# Substitutions in a minibinder directed at a bacterial DNA repair methyltransferase

The target is a methylated-DNA--protein-cysteine methyltransferase from Pseudomonadota, a type of protein that repairs DNA by transferring an alkyl group from a damaged base to one of its own cysteines.

Target sequence, possibly one domain of the protein: MTRQAVIAAPFGKLGILCTEDALLGIEFLPANTRATSPRGVLAREVCRQLQAYLDNAGFHFDLPLRLDGTEHQRKVWQAMCGIPRGQVLSYGELAAQIGSSARAVGQACGNNPIPVIIPCHRVVSKAGLGGFMHRADAGALDIKRWLLAHERR

Starting design, a minibinder of 88 residues: SEEDFTEEGIKRERRYIKILRKKFKEVGLIGQTMTAILAMLKAKKKGGNNEEFIKEIRRRFKEIDVEFAEKNIEKLIEIYKKFVKETQ

Here is the predicted structure of the unmutated complex.
Amino acid sequence: MTRQAVIAAPFGKLGILCTEDALLGIEFLPANTRATSPRGVLAREVCRQLQAYLDNAGFHFDLPLRLDGTEHQRKVWQAMCGIPRGQVLSYGELAAQIGSSARAVGQACGNNPIPVIIPCHRVVSKAGLGGFMHRADAGALDIKRWLLAHERR
Amino acid sequence: SEEDFTEEGIKRERRYIKILRKKFKEVGLIGQTMTAILAMLKAKKKGGNNEEFIKEIRRRFKEIDVEFAEKNIEKLIEIYKKFVKETQ
């Protein structure tokens, strides 16, 4: 499966992985990655909606998603979609909502195939941001911080 | 498709999506709008008959939200009929 588009974002580039029928994934890419124009109806609409969100955090996504994962992963990803823009939950709070553990929720959050749209950035630790997409380095946390700040406007 | 690469084809696609989003708004349908729009665009390219549209809706919603499709199928058919007629 190859990328259908690469678009610019304030924190670098976003790679879009989709078929004609569904969005499968979003990748965080370095700023020096070459931008590429979307091919196909869905890819163009994904790019339009992502740009709309980047321009205004109040934008509501309406896209067909295909989420391949375990039953637990899907539960976590669905629960994350229930966290309103501008709000956060801790890993433990989200775990309590679905009868899971904070550690298991953290693993599922890191495995989110469609970040930004499925808002794993809205799940944080009690002590700070926690990780982001299985990373805790400064680059990854800058993206998470940007998304949270964007949504609090 | 070959139209995906032409400026004319992309402009027509954008116009069709705008038309369809307006029709969805007029009837108050919320949720899974883009999935339904993709089905309508595909069915129109295949000749535009209602049977082809129903096949596309069933195929796309099978793994997404069968209840949305079943609950709203009559409204979706009406939107599709108007869309095809308006864009002939």

The site on the target comprises a helix bearing Val41, Leu42, Arg44, Glu45 and Arg48, together with neighbouring loops. These contribute the acidic pair Glu20 and Asp21, the basic Arg39, and the stretch from Asp62 to Arg66.

All structures and effects described here come from computational prediction, not from measurement. Each mutant is made from, and compared with, the working design, meaning the best design up to that point.

## Glu13Phe

For Glu13Phe, the prediction is much weaker binding. In the binder's first helix, Glu13 lies against target Val41 and forms a salt bridge with Arg44. With phenylalanine, the binder cannot be placed reliably on the target, plausibly because a bulky, uncharged ring cannot replace that pairing. Glu13 stays.

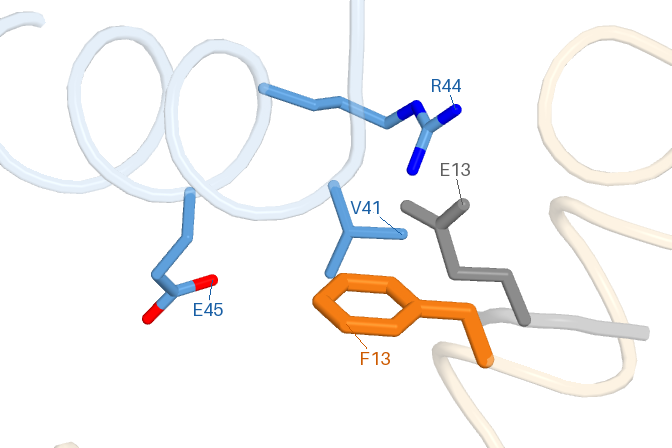
Glu13Phe is shown with the old side chain in gray, the new one in orange, and target Val41, Arg44 and Glu45 in blue. Dashes in these pictures mark polar contacts in a single prediction; the text goes by what most predictions agree on, which may be fewer bonds.

## Ile10Asp and Thr33Val

Here Ile10Asp and Thr33Val are examined, and predicted binding is diminished. In the first helix, Asp10 exchanges isoleucine's packing against target Arg44 for a salt bridge. In the second, Val33 keeps the backbone hydrogen bond to target Asp62. The new charge pair may not repay the lost packing, but either substitution could be responsible, and neither is kept.

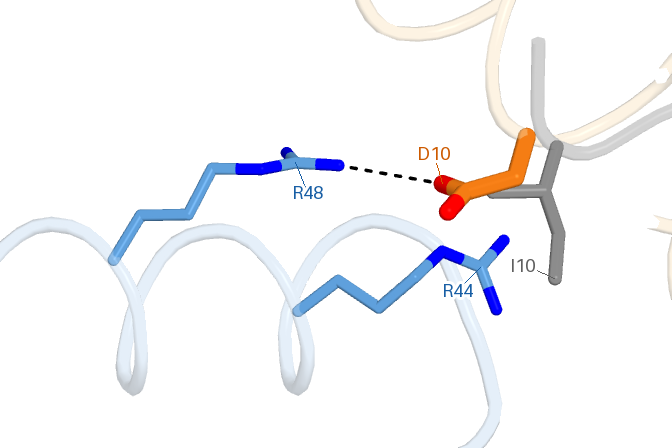
Ile10Asp is shown with target Arg44 and Arg48.

## Thr33Ala and Glu63Lys

If Thr33Ala and Glu63Lys are engineered into the binder, the target is expected to find it a tighter partner. Thr33 makes a backbone hydrogen bond to target Asp62, whereas Ala33 only grazes that residue. In the third helix, Glu63 brushes target Arg66, and Lys63 has no consistent partner in this model. These contacts do not explain the gain. Both substitutions enter the working design.

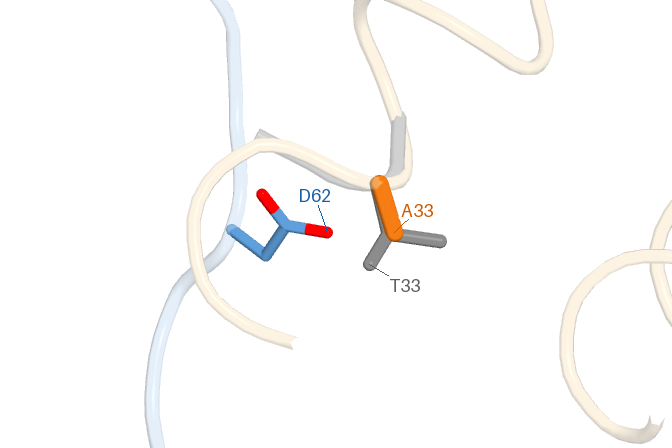
Thr33Ala is shown beside target Asp62.

## Tyr16Glu and Val66Glu

For Tyr16Glu with Val66Glu, the prediction is little difference. Binder position 16, in the first helix, and position 66, in a loop, make no lasting contact with the target before or after. The pair is not carried forward.

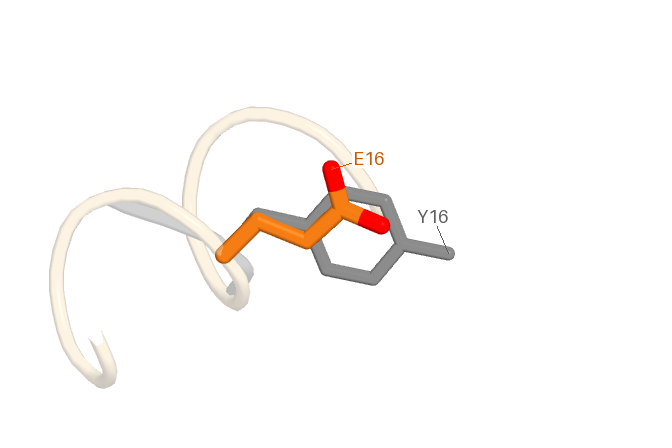
Tyr16Glu is shown, with no target residue near enough to draw.

## Glu13Arg and Lys42Asn

Here Glu13Arg is combined with Lys42Asn, and modelled binding is greatly diminished. The pair removes the binder charges that meet target Arg44 and, from the second helix, target Glu20. No dependable arrangement of the complex emerges. Arg13 might repel Arg44, although its effect cannot be separated from that of Asn42. Both are discarded.

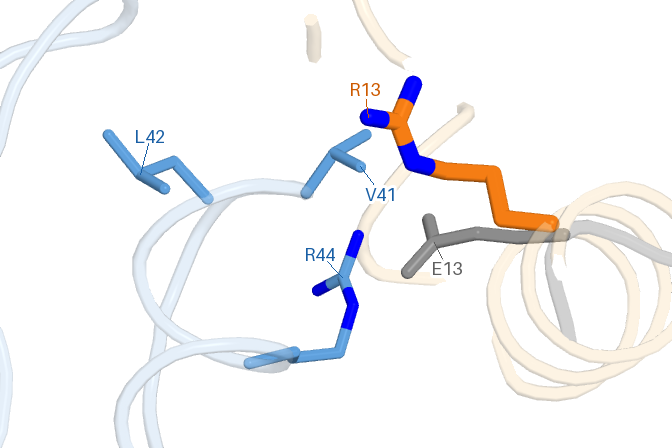
Glu13Arg is laid onto the earlier design's pose, with target Val41, Leu42 and Arg44.

## Arg60Tyr

With Arg60Tyr, the binder is predicted to become a looser partner. Arg60, in the third helix, forms a salt bridge with target Asp21, against which tyrosine merely packs. Binder Arg59 gains a salt bridge to target Glu20, apparently without making up the loss. The acidic loop seems to prefer a positive side chain here, and Arg60 is retained.

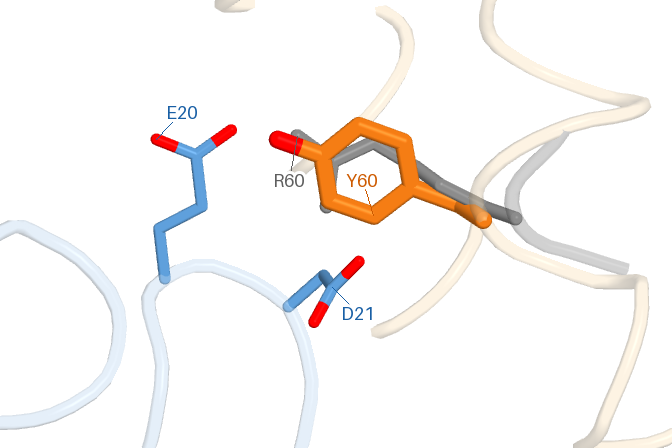
Arg60Tyr is shown with target Glu20 and Asp21.

## Leu41Ile and Lys42Gln

For Leu41Ile with Lys42Gln, the computed outcome is far worse. Both second-helix positions lose touch with the target: binder Leu41 gives up a marginal contact with target Val41, and Lys42 its salt bridge to Glu20. The lost charge is a plausible cause, though a β-branched isoleucine could also disturb the helix. Neither is adopted.

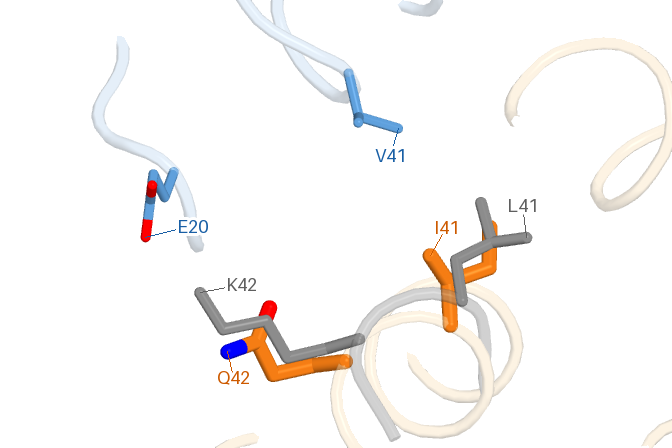
Lys42Gln and Leu41Ile are shown with target Glu20 and Val41.

## Thr35Ser

Here Thr35Ser is examined, and it reduces predicted binding. In the second helix, Thr35 rests against target Pro64, which serine scarcely reaches. Binder Ile64 also loses its packing on that proline. Threonine's methyl group may therefore support a small nonpolar cluster around the ring, and Thr35 remains.

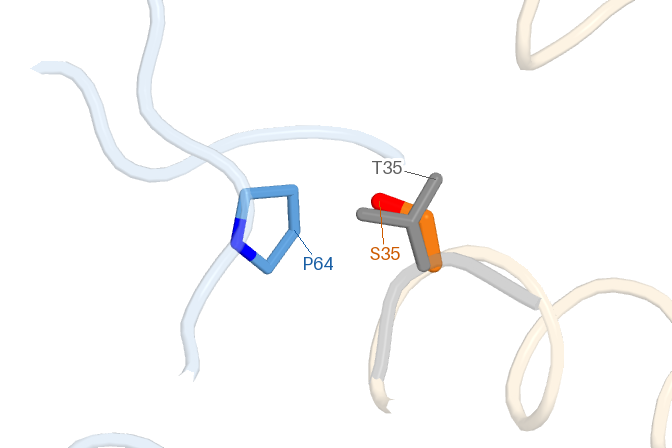
Thr35Ser is shown beside target Pro64.

## Glu67Lys

If Glu67Lys is introduced, the target is predicted to gain a tighter partner. This loop position has no persistent target contact with either side chain. Elsewhere, binder Ile64 now packs against target Leu65, while binder Glu56 approaches the like charge of target Asp21. The benefit seems indirect, perhaps a shift of the loop or a better overall charge match to the acidic parts of the site. Lys67 joins the working design.

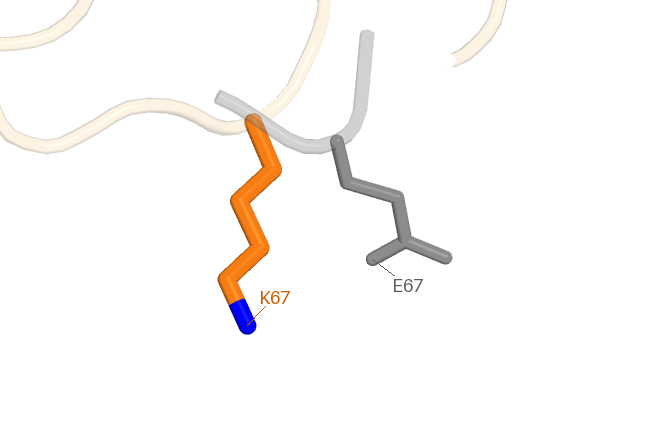
Glu67Lys is shown, with no target residue close enough to appear.

## Glu13Ser

For Glu13Ser, the prediction is a large loss of binding. Serine hydrogen-bonds to target Arg44 but lacks glutamate's salt bridge and its packing on Val41. Binder Asp4 comes to lie against Val41, while binder Leu38 and Ile64 lose their packing on target Val41 and Leu65, respectively. A short polar group thus appears insufficient where glutamate supplies both reach and charge. Serine is not kept.

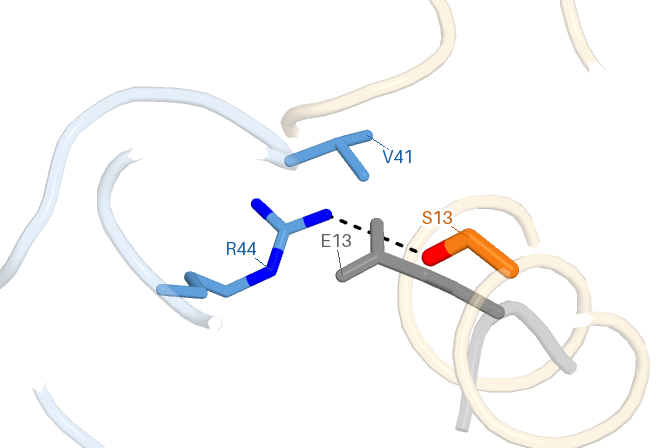
Glu13Ser is shown with target Val41 and Arg44.

## Phe5Asp, Val27Tyr, Gln32His and Asp65Gly

Here Phe5Asp, Val27Tyr, Gln32His and Asp65Gly are examined together, and predicted binding is enhanced. In the binder's N-terminal loop, Phe5 simply packs against target Arg39. Aspartate preserves that contact and adds salt bridges to Arg39 and Arg44, along with a hydrogen bond to the backbone of target Gly40.

In another loop, His32 loses glutamine's backbone hydrogen bond to target Asp62 and only skims it. Binder positions 27, in the first helix, and 65, in a loop, have no regular target contact in either form. Asp5 is the likeliest source of the gain, since a carboxylate suits this basic patch, but no mutant isolates it. All four are carried forward.

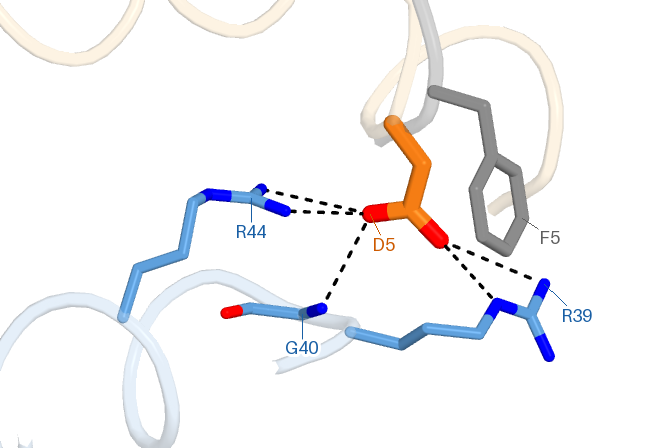
Phe5Asp is shown with target Arg39, Gly40 and Arg44.

## Glu2Tyr and Met34Arg

With Glu2Tyr and Met34Arg, the binder is expected to be a far looser partner. Glu2, in the N-terminal loop, has no settled target contact. Met34, in the second helix, nestles among target Glu45, Asp62, Leu63 and Pro64 and makes a backbone hydrogen bond to Asp62. The mutant yields no trustworthy bound structure, perhaps because this partly nonpolar recess cannot accommodate arginine despite the nearby acids. The pair is dropped.

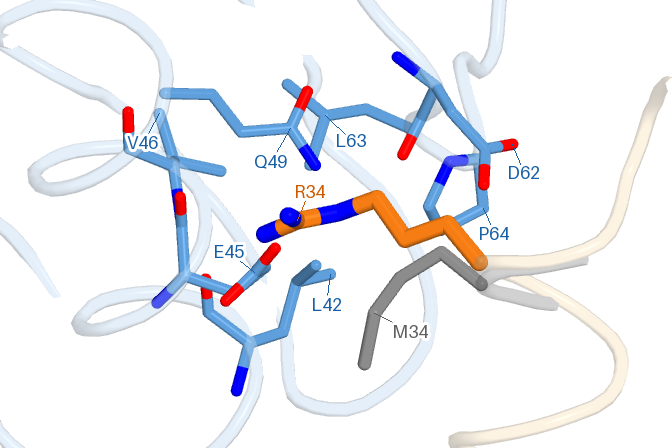
Met34Arg is laid onto the earlier design's pose, with target Leu42, Glu45, Val46, Gln49, Asp62, Leu63 and Pro64.

## Glu13Trp and Thr35Val

For Glu13Trp with Thr35Val, the computed result is much worse. Tryptophan still lies against target Val41 but loses the salt bridge to Arg44. Val35 packs against target Pro64, which Thr35 only grazes in the current working design. Elsewhere, binder Leu38 parts from target Val41, and binder Arg60 from target Glu20. The loss agrees with the other replacements of Glu13, although Val35 may contribute. Neither is retained.

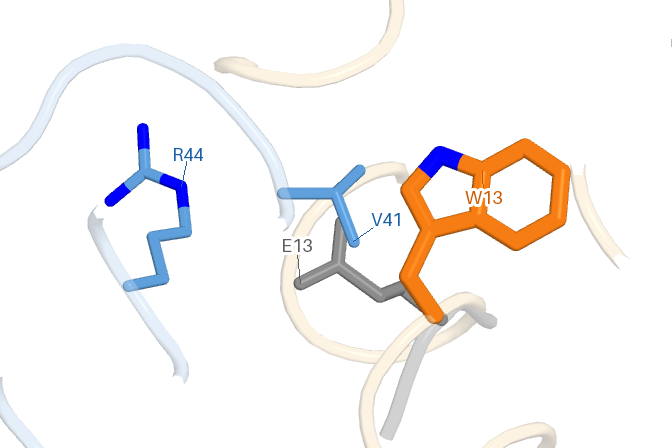
Glu13Trp is shown with target Val41 and Arg44.

## Thr6Ser

Here Thr6Ser is examined, and modelled binding is essentially unaffected. Neither side chain at this binder loop position engages the target steadily, so the methyl group appears dispensable. The working design keeps Thr6.

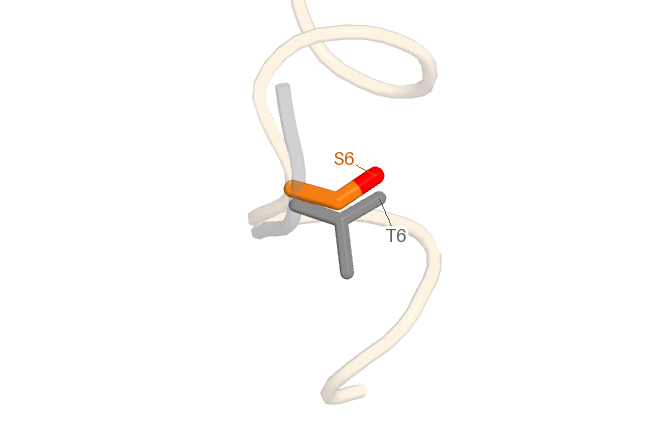
Thr6Ser is shown, with no target residue within drawing range.

## Leu41Asn and Arg60Lys

If Leu41Asn and Arg60Lys are built in, the target is predicted to find the binder a much looser partner. Asn41 loses leucine's light contact with target Val41. Lys60 pairs with target Asp21 alone, whereas Arg60 in the working design also reaches Glu20. Further away, binder Asp5 loses its packing on target Arg39 and its hydrogen bond to Gly40, and binder Arg21 its salt bridge to target Glu45. Such scattered losses suggest a shift of the whole binder, which either substitution might cause. Both are set aside.

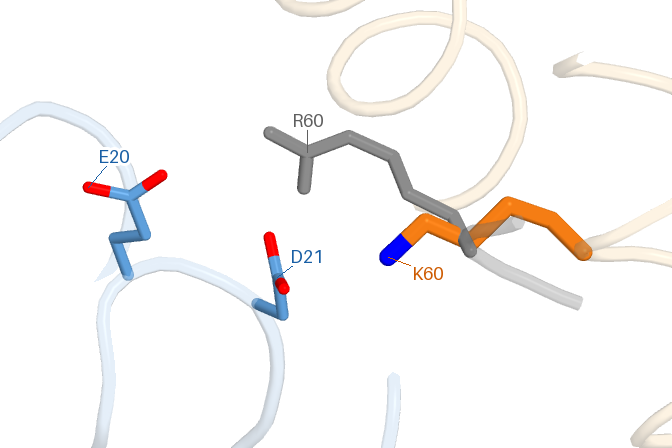
Arg60Lys is shown with target Glu20 and Asp21.

## Lys63Arg

For Lys63Arg, the prediction is no appreciable change. In the working design, Lys63 of the third helix now packs against target Asp21 and forms a salt bridge with it. Arginine keeps the bridge and trades the packing for a backbone hydrogen bond to target Arg66. Either positive residue seems to serve, and lysine stays.

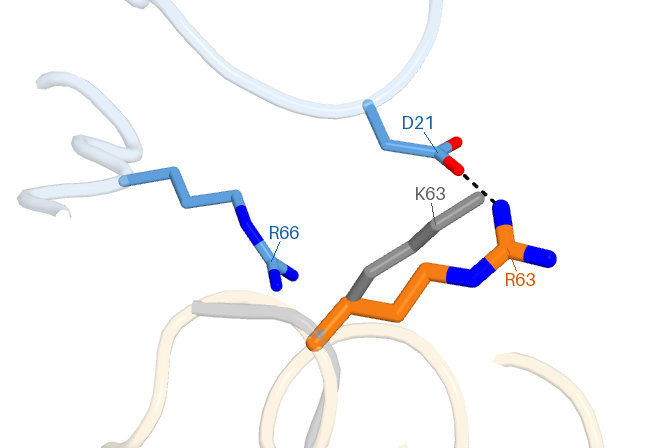
Lys63Arg is shown with target Asp21 and Arg66.

## Glu2Tyr

Here Glu2Tyr is examined alone, and predicted binding is about the same. Tyrosine brushes target Arg39 from the N-terminal loop, where glutamate has no stable contact. It is not adopted, but its neutrality points to Met34Arg as the cause of the large loss when the two are combined.

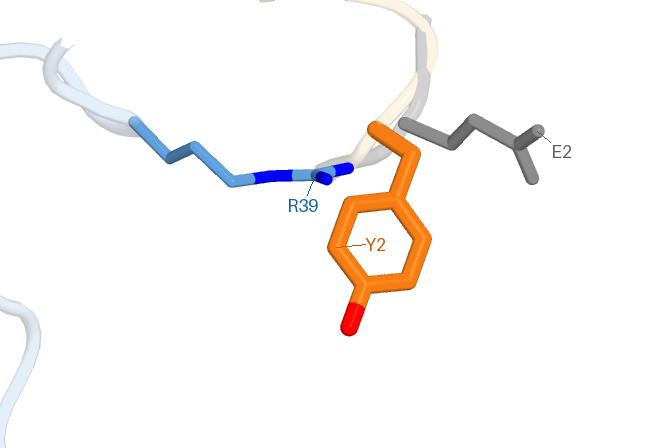
Glu2Tyr is shown beside target Arg39.

## Ala33Thr, Arg58Lys, Arg59Lys and Lys81Glu

With Ala33Thr, Arg58Lys, Arg59Lys and Lys81Glu, the binder is expected to be an essentially unchanged partner. Thr33 maintains the backbone hydrogen bond to target Asp62, and binder His32 gains one. In the third helix, Lys59 loses arginine's salt bridge to target Asp21, and Arg60 its bridge to Glu20. Binder positions 58 and 81, in the third and fourth helices, remain without steady target contacts. The lost bridges may be dispensable, or gains and losses may cancel. None of the four is kept.

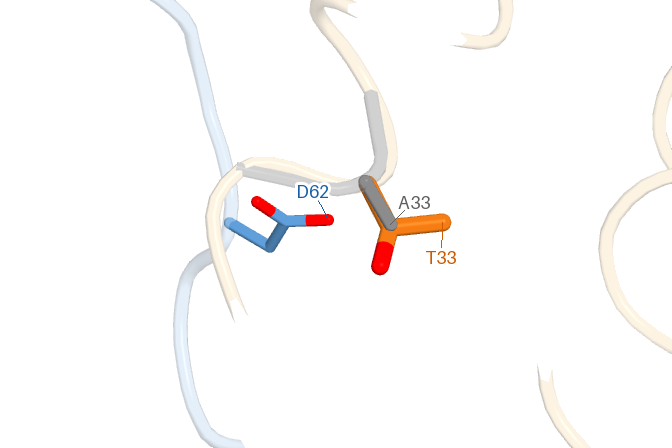
Ala33Thr is shown beside target Asp62.

## The resulting design and the preferences of the target

The best design carries Phe5Asp, Val27Tyr, Gln32His, Thr33Ala, Glu63Lys, Asp65Gly and Glu67Lys. It is predicted to bind far better than the starting design, and its interface is modelled with confidence.

Final sequence: SEEDDTEEGIKRERRYIKILRKKFKEYGLIGHAMTAILAMLKAKKKGGNNEEFIKEIRRRFKKIGVKFAEKNIEKLIEIYKKFVKETQ

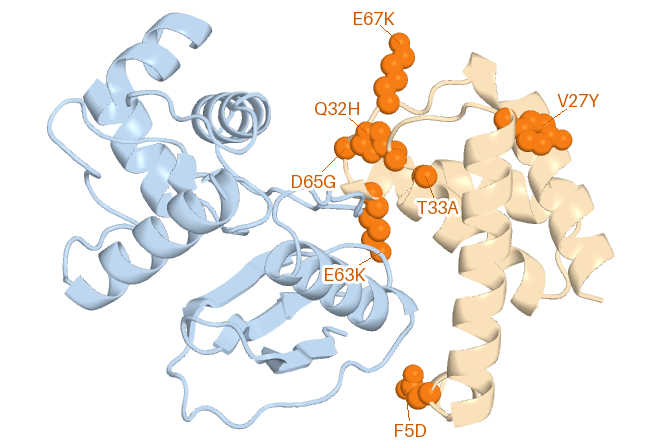
The whole final complex is shown with the target in pale blue, the binder in pale orange, and side chains that differ from the start as orange spheres.

The predictions favor a binder with a nonpolar centre flanked by charges complementary to the target's. Facing target Arg39 and Arg44, they favor acidic side chains. The evidence is strongest for binder Glu13, which both covers target Val41 and pairs with Arg44. Asp5 fits the same pattern, although it arrives with other substitutions. The preference does not clearly extend to binder Ile10, where the mutant containing aspartate fares worse.

At the centre, binder Met34, Leu38 and Ile64 cover the surface formed by target Val41, Leu42 and Leu63 to Leu65. Position 34 appears to need an uncharged side chain that packs well, and threonine is preferred to serine at position 35. Alongside, binder Arg21 pairs with target Glu45 and Asp62, though its importance is untested.

Facing target Glu20 and Asp21, the predictions favor positive side chains, most clearly binder Arg60, probably Lys42, and either lysine or arginine at position 63. Lysine is also preferred to glutamate at binder position 67, despite making no direct contact. The changes to avoid are replacing Glu13, placing arginine at position 34, trimming Thr35 to serine and removing the charge of Arg60. Binder Leu41 and Lys42 are also best preserved: neither is changed alone, but every mutant that alters either is predicted to bind far more weakly.